The target is a GGDEF domain-containing protein from Nitrobacteraceae.

Target sequence: MNDLHTWLSQQHHGLRTFRTFQQKLETLGRDDPAQRGLCRLLSGLVGSYVEAFDEAPLPVEVADGAYHRLLTLVASIDLNADADRRIADINRVAESRLWQ

Starting nanobody, numbered sequentially along the chain: QVQLVESGGGLVQAGGSLRLSCAASGFTVSDYFMGWYRQAPGKQRELVAAIYPSGSISYADFVEGRFTISRGNAKNTVYLQMNSLSVEDTAVYYCATVLIDSGGYPDYYWGQGTQVTVSS

The two are predicted to dock like this:
Amino acid sequence: MNDLHTWLSQQHHGLRTFRTFQQKLETLGRDDPAQRGLCRLLSGLVGSYVEAFDEAPLPVEVADGAYHRLLTLVASIDLNADADRRIADINRVAESRLWQ
Amino acid sequence: QVQLVESGGGLVQAGGSLRLSCAASGFTVSDYFMGWYRQAPGKQRELVAAIYPSGSISYADFVEGRFTISRGNAKNTVYLQMNSLSVEDTAVYYCATVLIDSGGYPDYYWGQGTQVTVSS
Repeated sequence: MNDLHTWLSQQHHGLRTFRTFQQKLETLGRDDPAQRGLCRLLSGLVGSYVEAFDEAPLPVEVADGAYHRLLTLVASIDLNADADRRIADINRVAESRLWQ
Repeated sequence: QVQLVESGGGLVQAGGSLRLSCAASGFTVSDYFMGWYRQAPGKQRELVAAIYPSGSISYADFVEGRFTISRGNAKNTVYLQMNSLSVEDTAVYYCATVLIDSGGYPDYYWGQGTQVTVSS
């Protein structure tokens, strides 16, 4: 997950970045069982945003907001924390939305 | 109260070195993501280096092995050793973390920044 955060922080805020991030999540979840559930949750979150704006107008303010929300959310995840924090991180991802 | 204070910036000749420090208070630097960012005039703020609670470290591609992030846990401080500096490294450098606020939401916390100016 940390490498995905670093990669994401160097990207443009356009919808293509989110599609590529989904692909990276799928690879990470396939290769690392410990992160598989988290990767699937994040892929669903990103996928709903991508679907909402696929072939649709994407205002700059919406794109910038979605990028910042995803970046902040990913940076907040602590895979080395105790079980209570890890459950809280999972629930926070599940409750999140990348746009209004 | 959360606070991040950067220091160690200044004017340096191309090929030179600087060491930046980020003194943190209100949280423990080893428990959270810590990042160095930079912003040149008219440009977007960009990640330079990151250190995670695990001790895992990542660098932006443009760093090209020239910079090193580290933690001094006894001083609750994060460092950026910057070597082989070039004019393209001229920017304000910011220390940042992401904490969970009282409402349960993650948010970025930033220092005031320290200016790095590289002259040719």

Every structure and outcome here is a computed prediction, and none comes from a binding measurement.

## Round 1

Problem: What does S54V do in the binder's CDR2?

Solution: It is predicted to be harmful. Ser54 only grazes target Asn2 and Asn80, whereas valine packs against Asn80, and binder Ser56 gains a hydrogen bond to Asn2. A nonpolar group may suit this polar patch poorly. The starting design remains the incumbent.

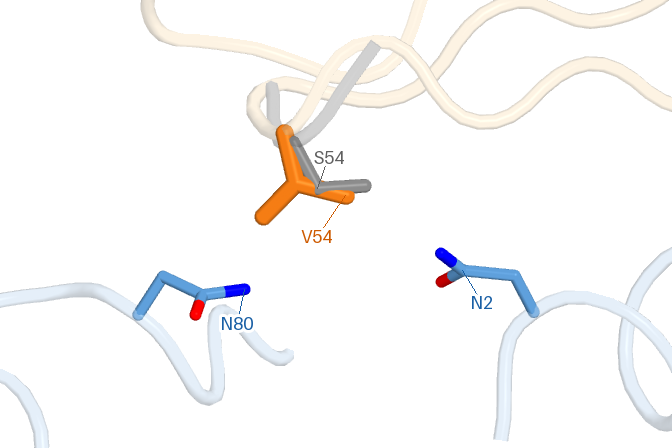
S54V near target Asn2 and Asn80, with the old side chain gray, the new one orange and target residues blue. The close-ups each come from a single predicted structure, whose polar contacts are dashed; the text counts only contacts that most of the models share.

## Round 2

Problem: How does D31H, in CDR1, fare?

Solution: The prediction is harmful. Aspartate and histidine both merely brush target Asp78, so the contacts do not explain the loss.

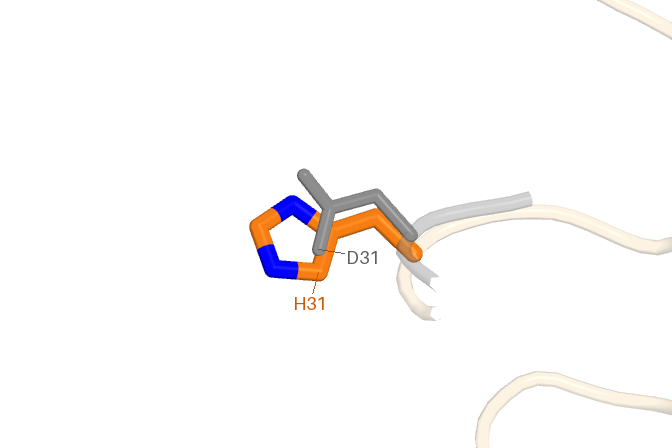
D31H, with no target residue near enough to draw.

## Round 3

Problem: What follows when V98R/I100R puts two arginines into CDR3?

Solution: The pair is predicted to be very harmful. Val98 rests against target Ala75 and Ser76, and Ile100 against target Arg92; the variant has no reliable placement. Crowding or charge repulsion could be responsible, but neither substitution is tested alone.

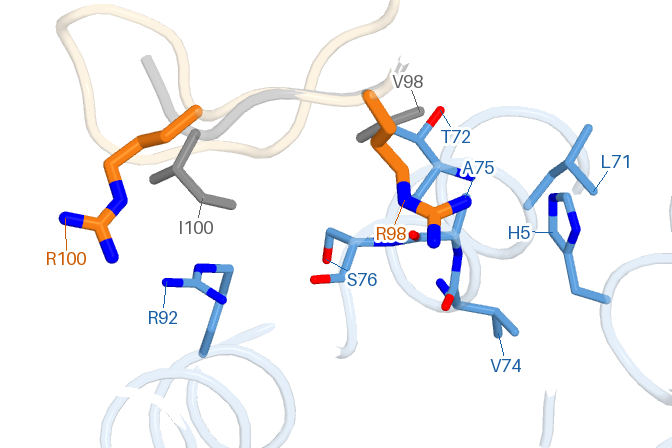
V98R/I100R overlaid on the incumbent's pose, near target Ala75, Ser76 and Arg92.

## Round 4

Problem: What does Y52R change in CDR2?

Solution: It is predicted to be harmless, with no gain, so tyrosine stays. Tyr52 hydrogen-bonds to target His5, Thr6 and the Asn2 backbone. Arginine bonds to target Asn2 and the Ile77 backbone and lies against Asp78, which also gains bonds from binder Ser54. These may offset the losses, which include packing by binder Ser58 and Val98.

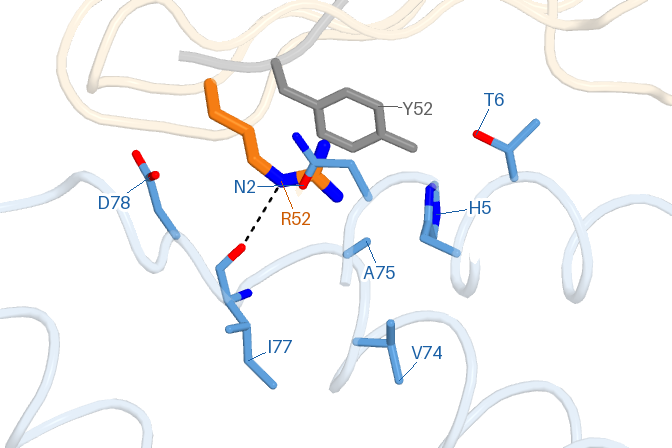
Y52R among target Asn2, His5, Thr6, Ile77 and Asp78.

## Round 5

Problem: How does the smaller Y52S compare at that position?

Solution: Serine is predicted to be very harmful. No dependable pose emerges, probably because it is too short to replace tyrosine's contacts with target Asn2, His5 and Thr6.

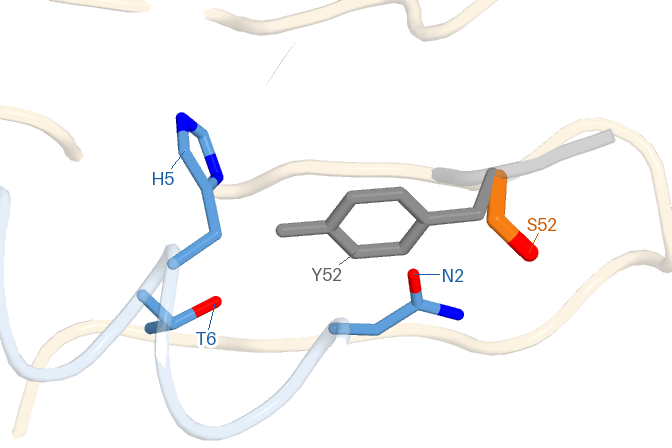
Y52S overlaid on the incumbent's pose, beside target Asn2, His5 and Thr6.

## Round 6

Problem: What is the effect of P106S/D107Q in CDR3?

Solution: Together they are predicted to be harmful. Pro106 packs against target Thr72, Leu73, Ser76 and Arg92; serine keeps only Thr72, and binder Gly104 loses its backbone bond to Arg92. Residue 107 skims Thr72 either way, which suggests, without proving, that position 106 matters more.

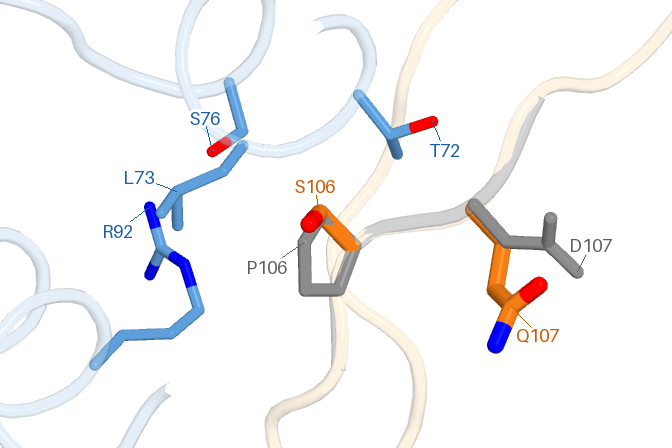
P106S/D107Q with target Thr72, Leu73, Ser76 and Arg92.

## Round 7

Problem: What happens with Y108M, late in CDR3?

Solution: This substitution is predicted to be helpful and enters the incumbent. Methionine keeps tyrosine's packing against target Thr72 but gives up its hydrogen bond to His5. The binder shifts, and its framework residues Tyr37 and Gln44 bond to target His5 and the Gln11 backbone, respectively, while its Phe33 reaches target Ala75. These gains appear to outweigh contacts lost by binder Leu47, Tyr52 and Ser58.

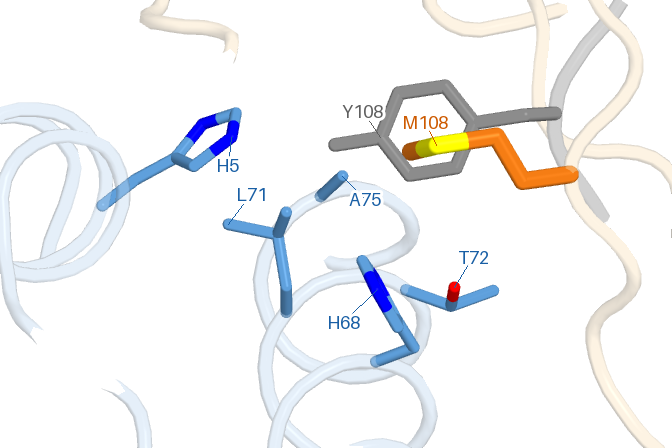
Y108M near target His5, Leu71, Thr72 and Ala75.

## Round 8

Problem: How does F33L/S58D, spanning CDR1 and CDR2, perform?

Solution: A harmful effect is predicted. Leucine trades phenylalanine's packing against target His5 and Ala75 for Ser76, while residue 58 stays peripheral. The pose moves, and the new bonds from binder Tyr37 and Gln44 disappear. This round cannot apportion the loss between the substitutions.

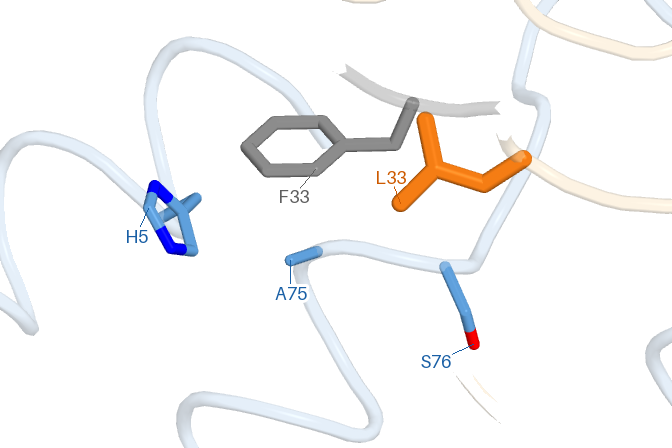
F33L with target His5, Ala75 and Ser76.

## Round 9

Problem: What does G103Y/M108L do in CDR3?

Solution: The combination is predicted to be harmful. Residue 103 makes no lasting contact in either form, and Leu108 keeps target Thr72 while adding His68. The contacts leave this result unexplained.

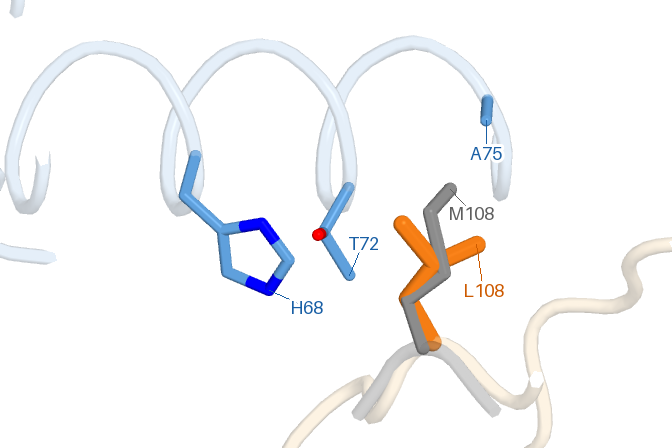
M108L beside target His68, Thr72 and Ala75.

## Round 10

Problem: What comes of adding a methyl group in CDR2 through S58T?

Solution: The change is predicted to be harmless but no improvement, and is not kept. Serine lightly touches target Asn2 and Thr6; threonine packs against Asn2 and hydrogen-bonds to it. Such a bond may simply replace one to water.

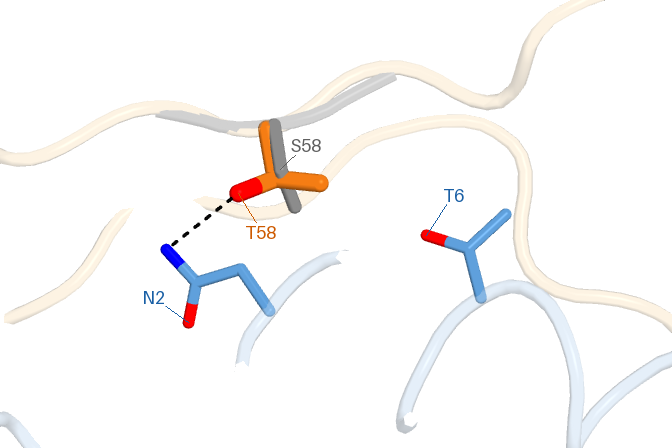
S58T near target Asn2 and Thr6.

## Round 11

Problem: How does CDR3 respond to P106Y?

Solution: Tyrosine is predicted to be harmful here. It keeps proline's contact with target Arg92 but exchanges Thr72 and Leu73 for Ser76. Binder Tyr52, Pro53 and Ile100 also lose contacts, despite some gains, suggesting that this loop accommodates the ring awkwardly.

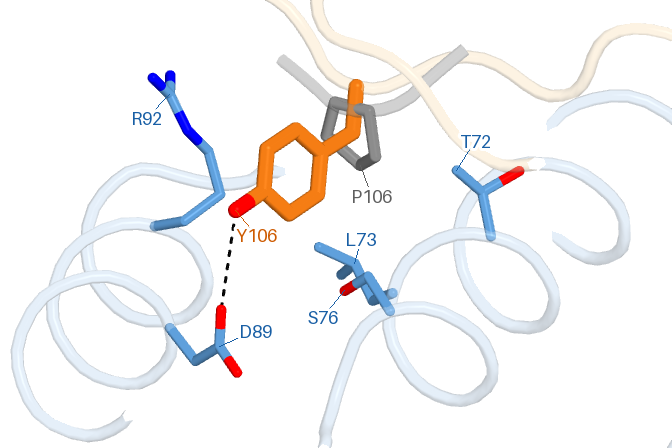
P106Y among target Thr72, Leu73, Ser76 and Arg92.

## Round 12

Problem: What does the larger side chain of S56Y do in CDR2?

Solution: The predicted effect is neutral, so Ser56 stays. Its hydrogen bond to target Asn80 gives way to packing against Asn2 and Asn80. Binder Ser58 gains a bond to target Thr6 as binder Tyr52 loses one to His5, apparently an even trade.

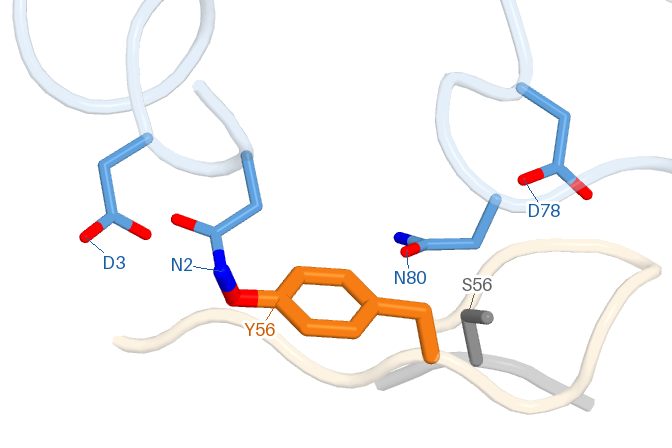
S56Y with target Asn2, Asp3, Asp78 and Asn80.

## Round 13

Problem: What results from Y52F/V98E, in CDR2 and CDR3?

Solution: These substitutions are predicted to be very harmful, leaving no trustworthy pose. Phenylalanine lacks the hydroxyl of Tyr52, which bonds to target Asn2 and His5. Glutamate brings charge where Val98 meets target Thr72 and Ser76. Either or both could be responsible.

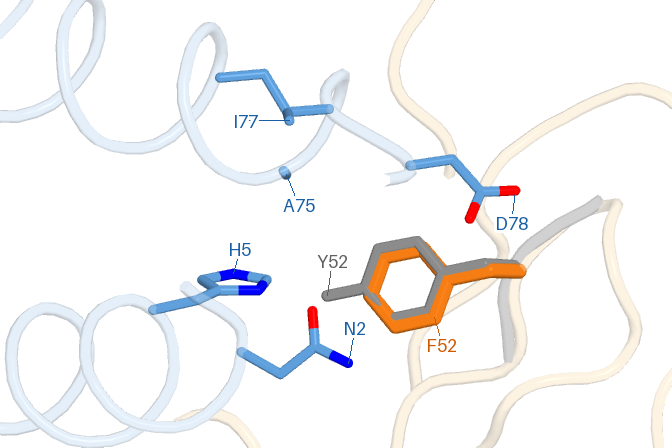
Y52F overlaid on the incumbent's pose, near target Asn2, His5 and Asp78.

## Round 14

Problem: What does F33L do in CDR1 on its own?

Solution: Alone, it is predicted to be harmful. Phenylalanine lies against target His5 and Ala75, whereas leucine scarcely reaches Ala75, and binder Pro53 loses its packing against target Asp78. The broad aromatic ring probably fills this space better.

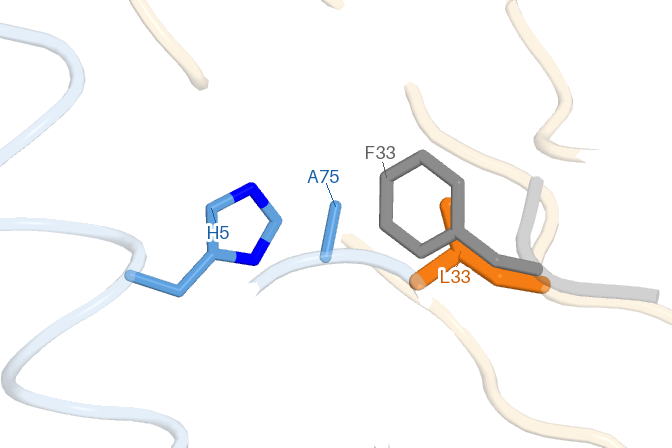
F33L beside target His5 and Ala75.

## Round 15

Problem: How does the small, polar substitution V98S fare in CDR3?

Solution: It is predicted to be very harmful. Serine retains target Ser76 but loses Thr72, and a new backbone bond from binder Asp31 to target Arg85 does not compensate. Valine's compact nonpolar branches seem important here.

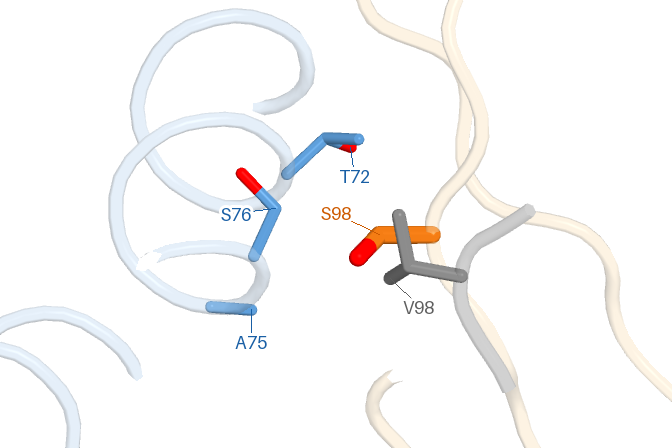
V98S with target Thr72, Ala75 and Ser76.

## Round 16

Problem: What happens when P106A places alanine in CDR3?

Solution: Alanine is predicted to be helpful and joins Met108 in the incumbent. Proline packs against target Thr72, Leu73 and Arg92, while alanine only grazes Thr72, Ser76 and Arg92. Contacts do not explain the gain; releasing proline's backbone constraint is one possibility.

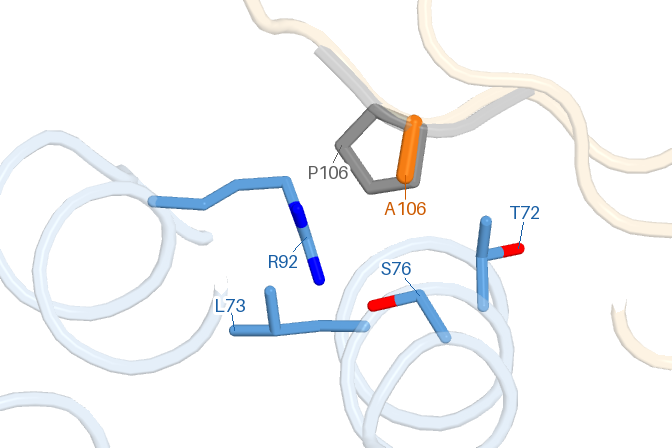
P106A near target Thr72, Leu73, Ser76 and Arg92.

## Round 17

Problem: What does L99P/A106Y do to the same loop?

Solution: The pair is predicted to be helpful, and both are carried forward. In place of alanine's light contacts, Tyr106 packs against target Thr72, Leu73 and Arg92 and hydrogen-bonds to Ser96. Residue 99 has no stable target contact before or after, yet Pro99 is the only difference from the round 11 variant. It may shape the loop so that tyrosine fits.

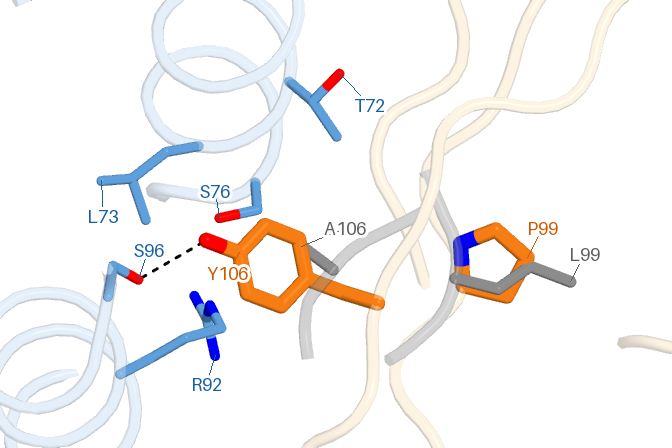
L99P/A106Y with target Thr72, Leu73, Arg92 and Ser96.

## Round 18

Problem: How does Y106N affect CDR3?

Solution: A very harmful effect is predicted. Asparagine just brushes target Thr72, losing the ring's packing and its bond to target Ser96. Binder Gln44 also loses a bond to the target's Ser9 backbone. The short amide probably cannot span this patch.

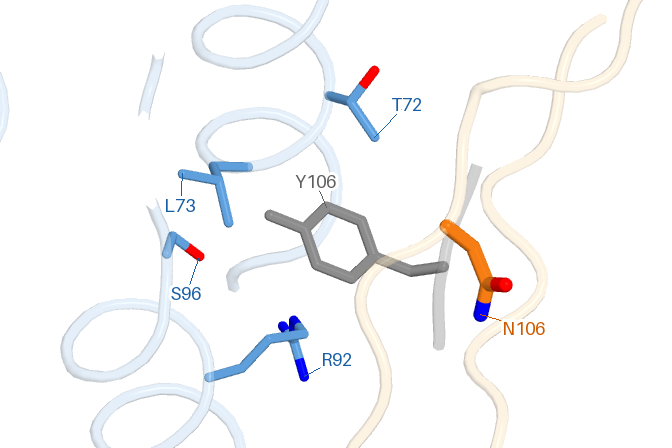
Y106N among target Thr72, Leu73, Arg92 and Ser96.

## Round 19

Problem: What follows from F33M/Y52N, in CDR1 and CDR2?

Solution: This pair is predicted to be very harmful, and the variant cannot be placed with confidence. In the incumbent, Phe33 covers target His5 and Ala75, while Tyr52 packs against target Asn2 and Asp78 and bonds to His5. Removing both rings plausibly undoes this patch, though their separate shares are unknown.

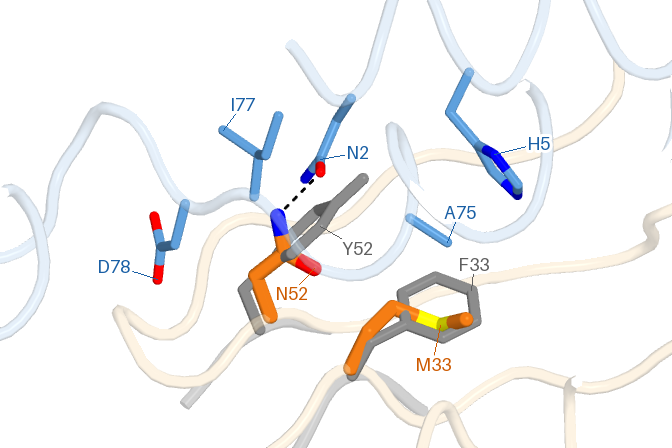
F33M/Y52N overlaid on the incumbent's pose, near target Asn2, His5, Ala75 and Asp78.

## What the predictions favor

The best design carries L99P/P106Y/Y108M and is predicted to be far better than the start, with a confidently modelled interface.

Final sequence: QVQLVESGGGLVQAGGSLRLSCAASGFTVSDYFMGWYRQAPGKQRELVAAIYPSGSISYADFVEGRFTISRGNAKNTVYLQMNSLSVEDTAVYYCATVPIDSGGYYDMYWGQGTQVTVSS

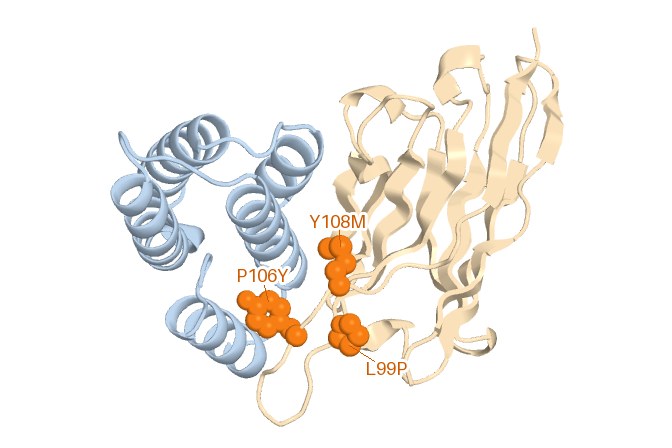
The whole final complex, with the target pale blue, the binder pale orange and side chains that differ from the start as orange spheres.

Around target Asn2, His5, Ala75 and Asp78, the predictions favor an aromatic ring at binder position 33 and a long hydrogen-bonding side chain at 52, either tyrosine or arginine. The binder's Ser54 and Ser56 bond to target Asp78 and Asn80, while its framework residues Tyr37, Gln44 and Leu47 engage the target from His5 to Gln11.

Against target Thr72, Leu73, Ser76 and Arg92, they favor mainly nonpolar packing from the binder: compact Val98, Ile100, flexible Met108 and Tyr106, provided Pro99 accompanies that tyrosine. With Leu99, alanine is preferred at 106.

Binder positions 56 and 58 tolerate some change without gain. The predictions argue against valine at 54, histidine at 31, leucine at 33, short side chains at 52, polar or charged ones at 98, and asparagine at 106.